# A helical minibinder against YsmB

A loop tyrosine stands out on this face of the HTH-type transcriptional regulator YsmB from Bacillales, offering both its ring and its backbone to a 63-residue minibinder. Nothing here has been assayed: the structures and all effects on binding are a model's predictions.

Target sequence: MSERFPEYVIQIEQRLRQIAAIVRRKGRQLLDSYGITPPQFDALLILNREGTLTIGDLSNRLYLAYSTTTDLVDRLERAQLVARQRDHQDRRVVRVQLLPAGAELIERVLDARRAYLQRTLQHLEPEEHAQVLRVLDILYTHMEN

Starting binder: SDVERADRYAELYANYGGDSEAAQRILDRMFETKRGTPEYVELAREFAELMAAYYEEYERRSR

This is the structural model for those sequences.
């Protein structure tokens, strides 16, 4: 089956796999440097987008068990990235609020990823930036199952 | 649904998952399988369970 695919298809497939592995590894290493797990970071993103949420609401958004979500919130609170607060109308209700340090951590992580990409892209000529974006848009549009 | 859960975890994996041969093998099989089929749904369940178990165990051990 050695001639089933053109060489450019083989090379593009290999490079996509290699780039994807680098993104996964660098992204995990970045979160590890802040002592945070992927679901913990996702929780910060959800709170930043949706505001203060109950543990139950957050559990549903994360698709994790309530007890796991409680453990995750405990760690984020210990790191001073979120805070629990009682609802002002029903003090039996506990809500999780994103703190300024949590919002700052989100910004630093996203900026660090983009800065890394910017350094990679600096090896391209200015006209090549638009060409790369066009090709990536075509791939993104047509690769969904 | 299992597919929605798997989609969420695949996004986290793609951006922050590091190296995981087990996760990658399931995702590769899902890529080769048509969405909406029973086979795809079962693969999505397997992937979501793998990722959820990893996250739940890690967070529990940290208590």
């Amino acid at each position: 089956m050695s001639e089933r695919f053109p060489e450019y298809v083989i090379q593009i497939e290999q490079r996509l796999r290699q780039i994807a592995a680098i993104v996964r590894r660098k992204g995990r290493q970045l979160l590890d440097s802040y002592g945070i797990t992927p679901p913990q970071f996702d929780a910060l993103l959800i709170l930043n987008r949706e505001g203060t949420l109950t543990i139950g609401d957050l559990s549903n958004r994360l698709y994790l068990a309530y007890s796991t979500t409680t453990d995750l919130v405990d760690r984020l609170e210990r790191a001073q990235l979120v805070a629990r607060q009682r609802d002002h109308q029903d003090r039996r209700v506990v809500r999780v609020q994103l703190l300024p340090a949590g919002a700052e951590l989100i910004e630093r992580v996203l900026d660090a990823r983009r800065a890394y990409l910017q350094r990679t892209l600096q090896h391209l000529e200015p006209e090549e930036h638009a060409q790369v974006l066009r090709v990536l848009d075509i791939l993104y549009t047509h690769m969904e199952n | 649904s299992d597919v929605e859960r798997a989609d969420r975890y695949a996004e986290l994996y793609a951006n922050y998952g590091g190296d995981s041969e087990a996760a990658q093998r399931i995702l590769d099989r899902m890529f080769e399988t048509k969405r909406g089929t029973p086979e795809y749904v079962e693969l999505a369940r397997e992937f979501a369970e793998l990722m959820a178990a990893y996250y739940e165990e890690y967070e529990r051990r940290s208590r």

At the start, binder helix 1 runs from that tyrosine, target Y63, toward target R24 and R113, while helix 3 lies across target P39, T68 and L72. Each variant is built on and compared with the reference, meaning the best design so far. Residues belong to the binder unless labelled as the target's.

## Helix 1 and helix 3 at the nonpolar patch

With Y16S/S62R, predicted binding is greatly reduced. In the reference, Y16 on helix 1 fills a largely nonpolar patch formed by target G27, L31, P38, F41 and R113, while S62 on helix 3 hydrogen-bonds to target R75. The variant has no reliable bound structure. Serine probably leaves the patch empty, and arginine may repel target R75, but the effects cannot be separated.

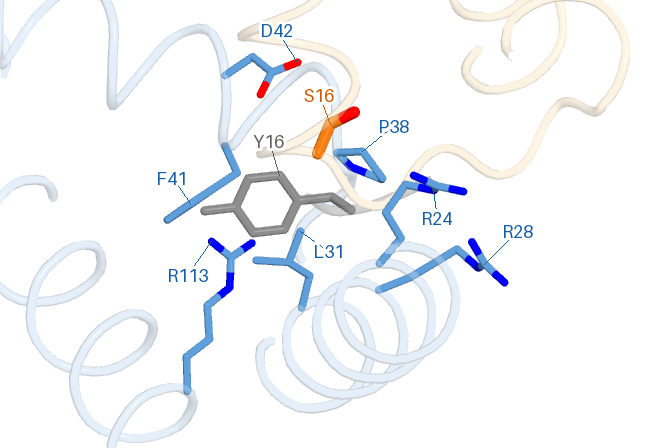
Y16S near target L31, P38 and F41, with the old side chain gray, the new one orange and target residues blue. Here and below, any dashes link polar atoms that lie close in one sampled model; only those that persist from model to model count as bonds in the text.

Y55D alone sharply reduces predicted binding. The helix 3 tyrosine rests on target P39, a favorable pairing of aromatic and proline rings. With aspartate the binder cannot be placed confidently, plausibly because a short, charged group covers proline poorly.

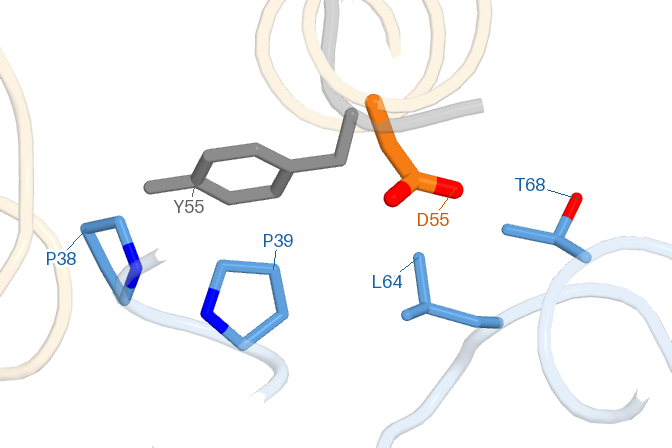
Y55D, overlaid on the earlier pose, with target P38 and P39.

Predicted binding is also much reduced by Y16L/S62E. No dependable complex emerges, although leucine is hydrophobic and glutamate could in principle pair with target R75. Losing the broad Y16 ring is a plausible cause, though the swap at S62 may contribute.

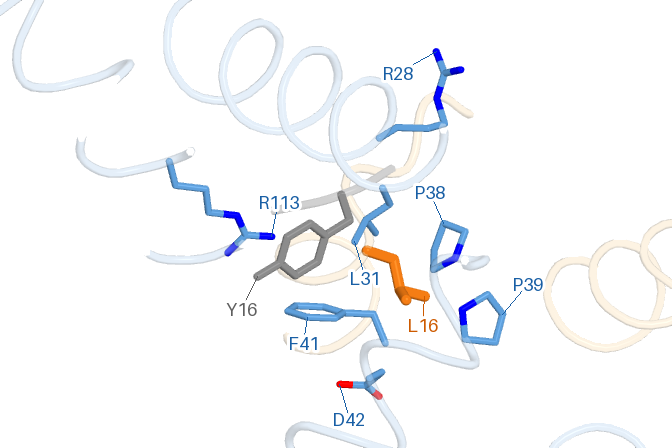
Y16L with target L31, P38 and F41.

N15E/G17E leaves predicted binding greatly reduced. N15 on helix 1 hydrogen-bonds to target R113, and G17 in the following loop grazes target R24 and R28. Acids might seem suited to these arginines, yet the variant's placement is uncertain. One possibility is that the turn needs glycine's backbone freedom.

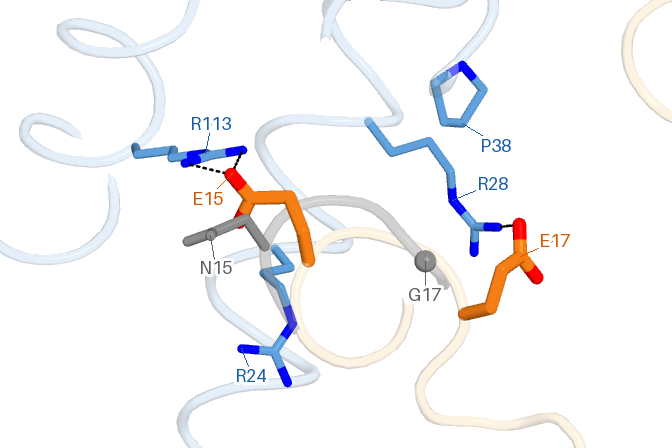
N15E/G17E with target R24, R28 and R113.

For R8E/Y40R, predicted binding is severely reduced. R8 on helix 1 forms a salt bridge with target D42, which glutamate would be expected to repel. Y40 on helix 3 has no lasting contact with the target, so its replacement might act through the binder's fold. No trustworthy complex is available to settle the cause.

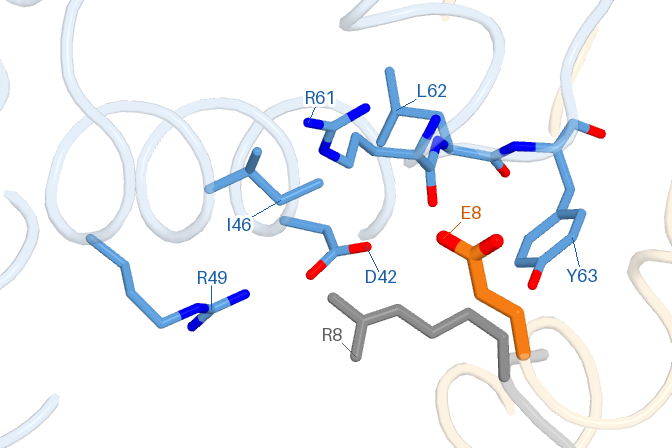
R8E, overlaid on the earlier pose, with target D42, R49 and Y63.

Y16Q greatly reduces predicted binding, this time with no second swap involved. The model again finds no convincing arrangement. Flexible, polar glutamine apparently cannot stand in for a flat ring against target L31, P38 and F41. The starting design remains the reference.

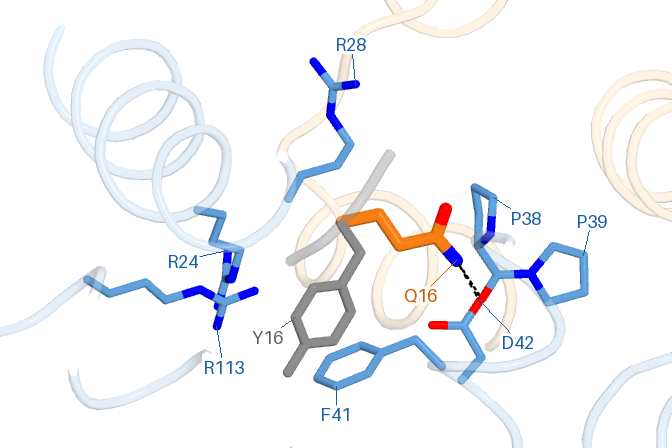
Y16Q with target P38, F41 and R113.

## The charged residues along helix 1

Predicted binding is improved by R8H/Q24E, which becomes the reference. H8 stays against target Y63 and trades the salt bridge to target D42 for a hydrogen bond, while removing a positive charge from beside target R49. On helix 2, E24 turns a hydrogen bond with target R24 into a salt bridge. Either change in charge could account for the gain.

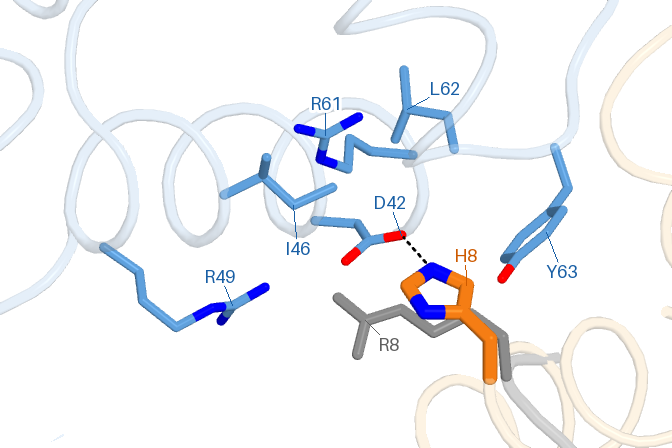
R8H with target D42, R49 and Y63.

With N15K/F31I, predicted binding is heavily reduced. The reference has N15 hydrogen-bonded to target R113 and F31, on helix 2, against target M143; the variant has no credible docking. Lysine beside arginine suggests repulsion, although losing the phenylalanine may also matter.

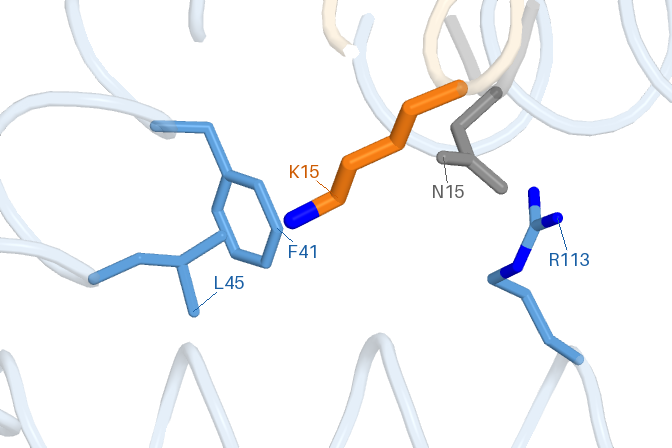
N15K, overlaid on the earlier pose, with target F41 and R113.

N15Y/Y58L improves predicted binding, and both swaps carry forward. Y15 keeps the backbone hydrogen bond to target R113 and replaces the side-chain bond with packing, a common role for a ring beside arginine. On helix 3, L58 sits against target T37 as the tyrosine does, while neighboring E59 gains contact there and loses a salt bridge to target R75. The new ring contact may help, but neither swap is tested alone.

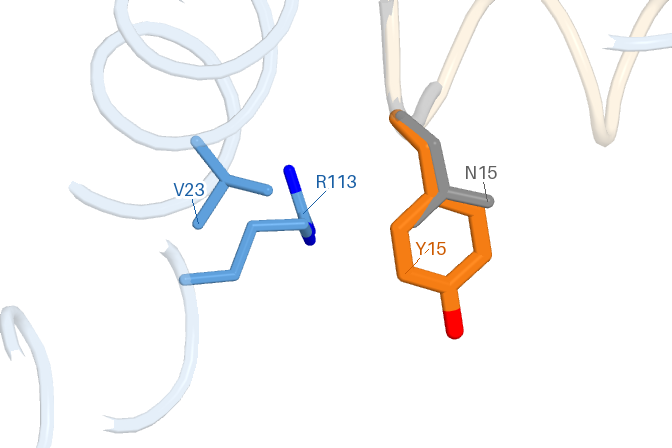
N15Y with target V23 and R113.

In H8Q/A14Y, predicted binding is greatly reduced. Q8 preserves the contacts with target D42 and Y63 and adds a hydrogen bond to the backbone of target R61. Y14, despite its bulk, only brushes target A20, V23 and R24. Some contacts form elsewhere, but Y13 loses its hydrogen bond to target R24, and Y15 its backbone bond to target R113. The larger residue may shift helix 1, though the contacts do not clearly explain so large a drop.

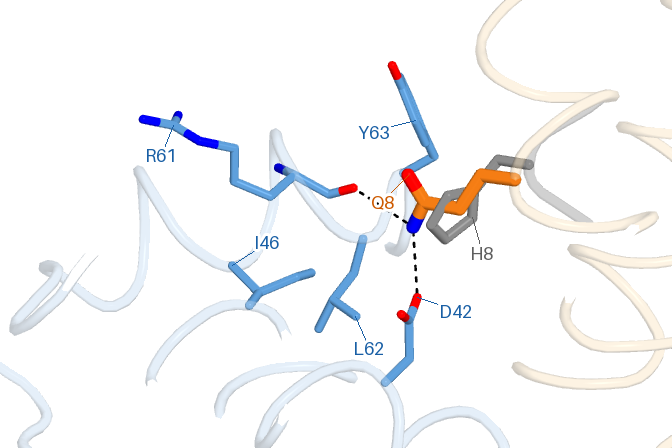
H8Q with target D42, R61 and Y63.

## The end of helix 3

E59I gives improved predicted binding and joins the reference. Glutamate hydrogen-bonds to target T37 and Q40 while lying against target T68 and L72. Isoleucine gives up those bonds and nestles among target P39, T68, D71 and L72. A hydrocarbon probably suits this spot because it avoids partly burying a charge near target D71. Elsewhere, Y16 takes over from Y15 in hydrogen-bonding to target R113, and E56 loses contact with target L64 and A65.

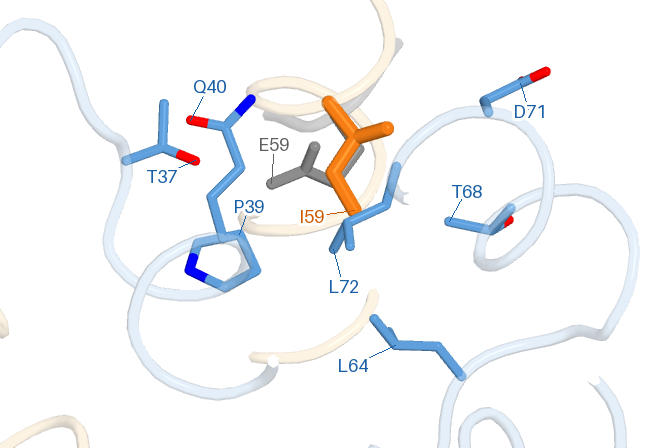
E59I with target P39, T68 and L72.

Predicted binding is essentially unchanged by E24Q/R63L, so the reference stands. Q24 keeps a hydrogen bond to target R24 in place of the salt bridge. At the binder's last position, leucine abandons the salt bridge to target D71 and only skims target R75. Both ion pairs appear dispensable here, perhaps because water competes for them.

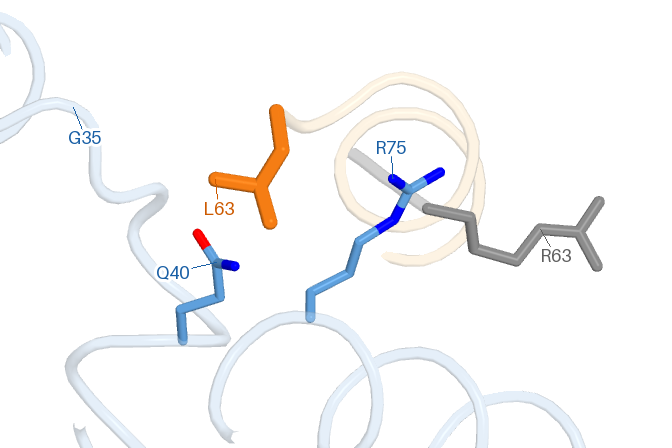
R63L, with the old binder overlaid on the new pose, near target Q40 and R75.

## Around target Y63 and R24

Y9L reduces predicted binding. From helix 1, Y9 lies against target Y63 and hydrogen-bonds to the backbone of target L62 and Y63. Leucine, shorter and lacking a hydroxyl, scarcely reaches target L62, and helix 3 also loses some contact with target T68 and D71. Tyrosine's reach and polar tip together seem to suit this loop.

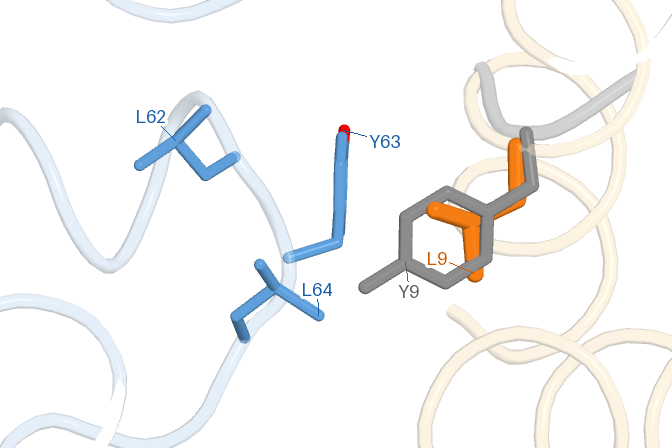
Y9L with target L62, Y63 and L64.

With Y13E, predicted binding is sharply reduced. Y13, a turn further along helix 1, both lies along target R24 and hydrogen-bonds to it, whereas glutamate hardly meets it despite the complementary charge. The binder's loop also lets go: G18 loses its backbone hydrogen bonds to target R24, and D19 its contact with target R25. The ring may hold the arginine where the loop can engage it.

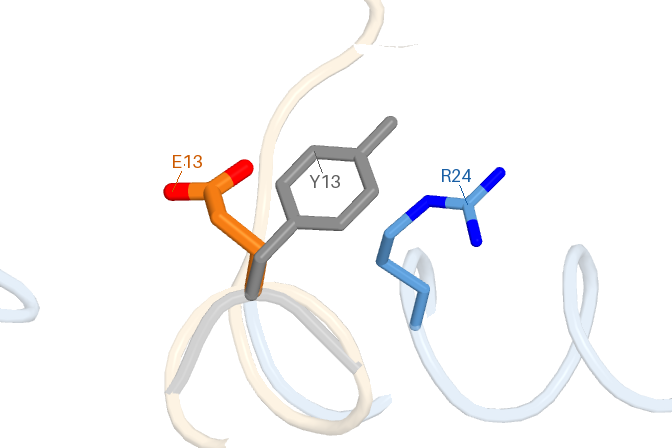
Y13E with target R24.

R5M leaves predicted binding about the same and is not kept. Near the start of helix 1, methionine retains arginine's packing against target Y63 but loses the hydrogen bond to its backbone. That suggests a long side chain is sufficient here.

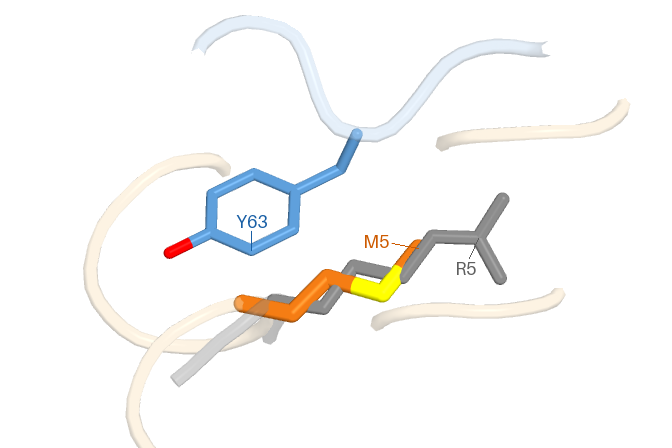
R5M with target Y63.

## The nonpolar patch and its rim

Predicted binding is greatly reduced for R5W/Y16N, which yields no reliable complex. Tryptophan could crowd target Y63, where R5 sits. However, position 5 accepts methionine, whereas position 16 fares badly with glutamine, so a still smaller amide over target L31 and F41 is the likelier cause.

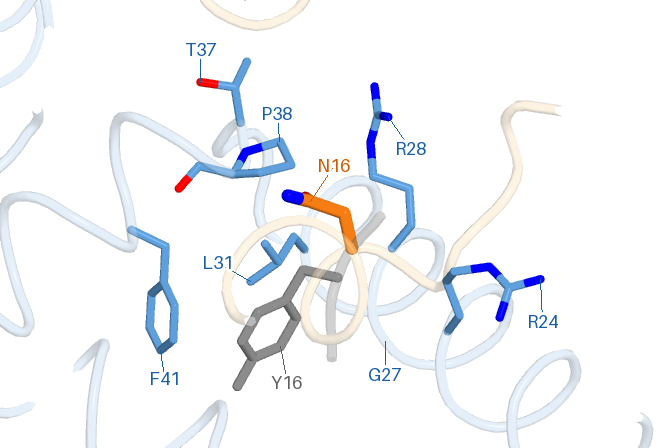
Y16N, overlaid on the earlier pose, with target L31, P38 and F41.

Y16F/I59L reduces predicted binding. F16 still covers target G27, L31, P38 and F41 but loses both packing and hydrogen bonding with target R113. L59 retains target P39 and L72, exchanging target T68 and D71 for contact with target Q40 and a backbone bond to target R75. E56 also slips off target T68. The missing hydroxyl, the altered branching at position 59, or both could be responsible.

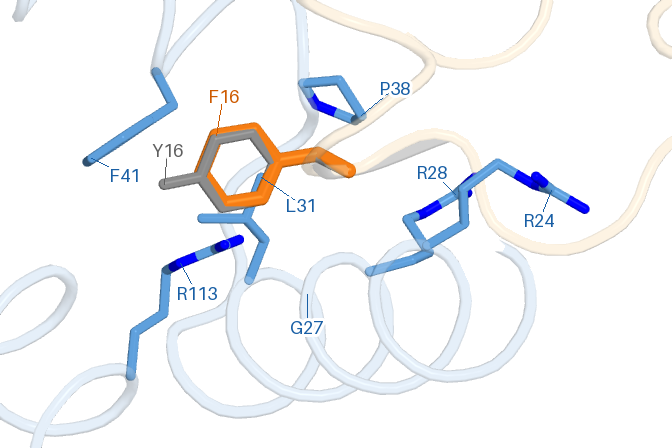
Y16F with target L31, F41 and R113.

For E24Q/Y54F, predicted binding is effectively unchanged, and the reference stays. Q24 now only grazes target R24, and F54 on helix 3 lacks the hydroxyl that bonds to target R28. The Y16 hydrogen bond to target R113 disappears too, suggesting that these polar links contribute little here.

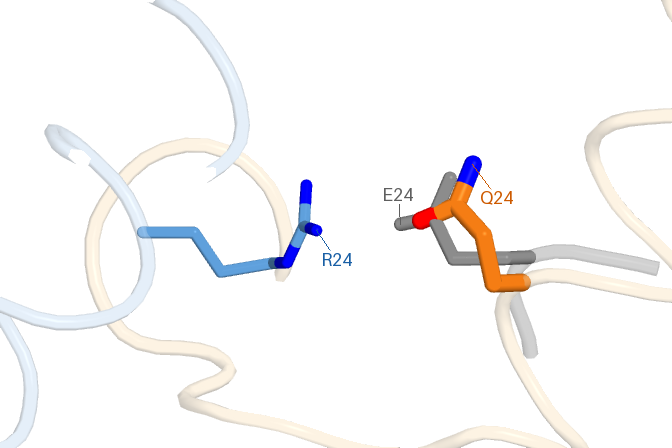
E24Q with target R24.

L12Q makes no appreciable difference to predicted binding and is not carried forward. L12 on helix 1 touches target P38 and D42, while glutamine keeps only the latter. Y16 also loses target P38, but Y55 gains contact with target L64 and D42, including a hydrogen bond to the aspartate, which may compensate.

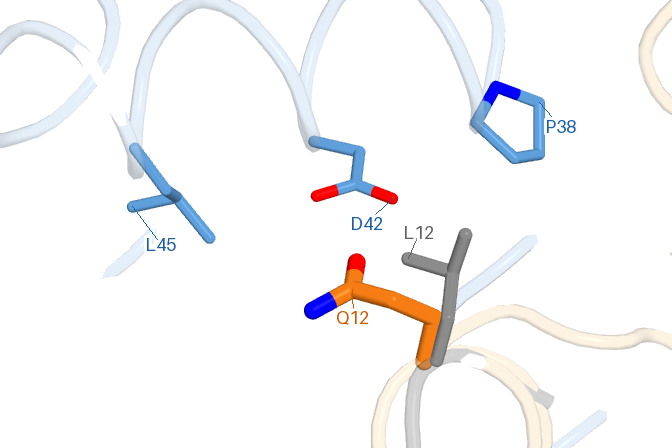
L12Q with target P38 and D42.

## The whole interface

The best design is the E59I variant, carrying R8H/N15Y/Q24E/Y58L/E59I relative to the start. Its predicted binding is greatly improved overall, and its interface is modelled with confidence.

Final binder: SDVERADHYAELYAYYGGDSEAAERILDRMFETKRGTPEYVELAREFAELMAAYYEELIRRSR

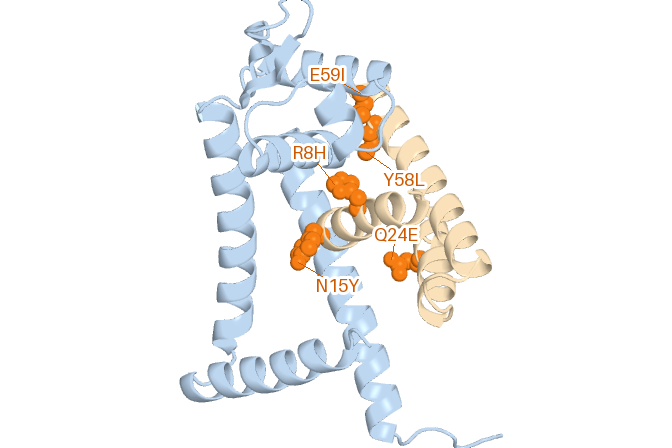
The final complex, with the target pale blue, the binder pale orange and side chains that differ from the start as orange spheres.

The predictions favor an interface carried by tyrosines: Y16 on the patch around target L31, P38 and F41, Y13 along target R24, Y55 over target P39, and Y9 at the target Y63 loop. They prefer isoleucine to glutamate at position 59, beside target L72. Histidine at 8 and tyrosine at 15 also belong to improved variants, though each arrives with a partner swap. Positions 5, 12, 24, 54 and 63 tolerate the neutral replacements tried.

The same predictions argue against nonaromatic residues at 16, leucine at 9, and acids at 13 or 55. Less certainly, since the evidence comes from paired swaps, they disfavor an acid at 8, bulk at 14, and charge at 15, 17 or 62. Despite the site's many arginines, predicted binding appears to depend more on well-placed rings and nonpolar packing than on added salt bridges.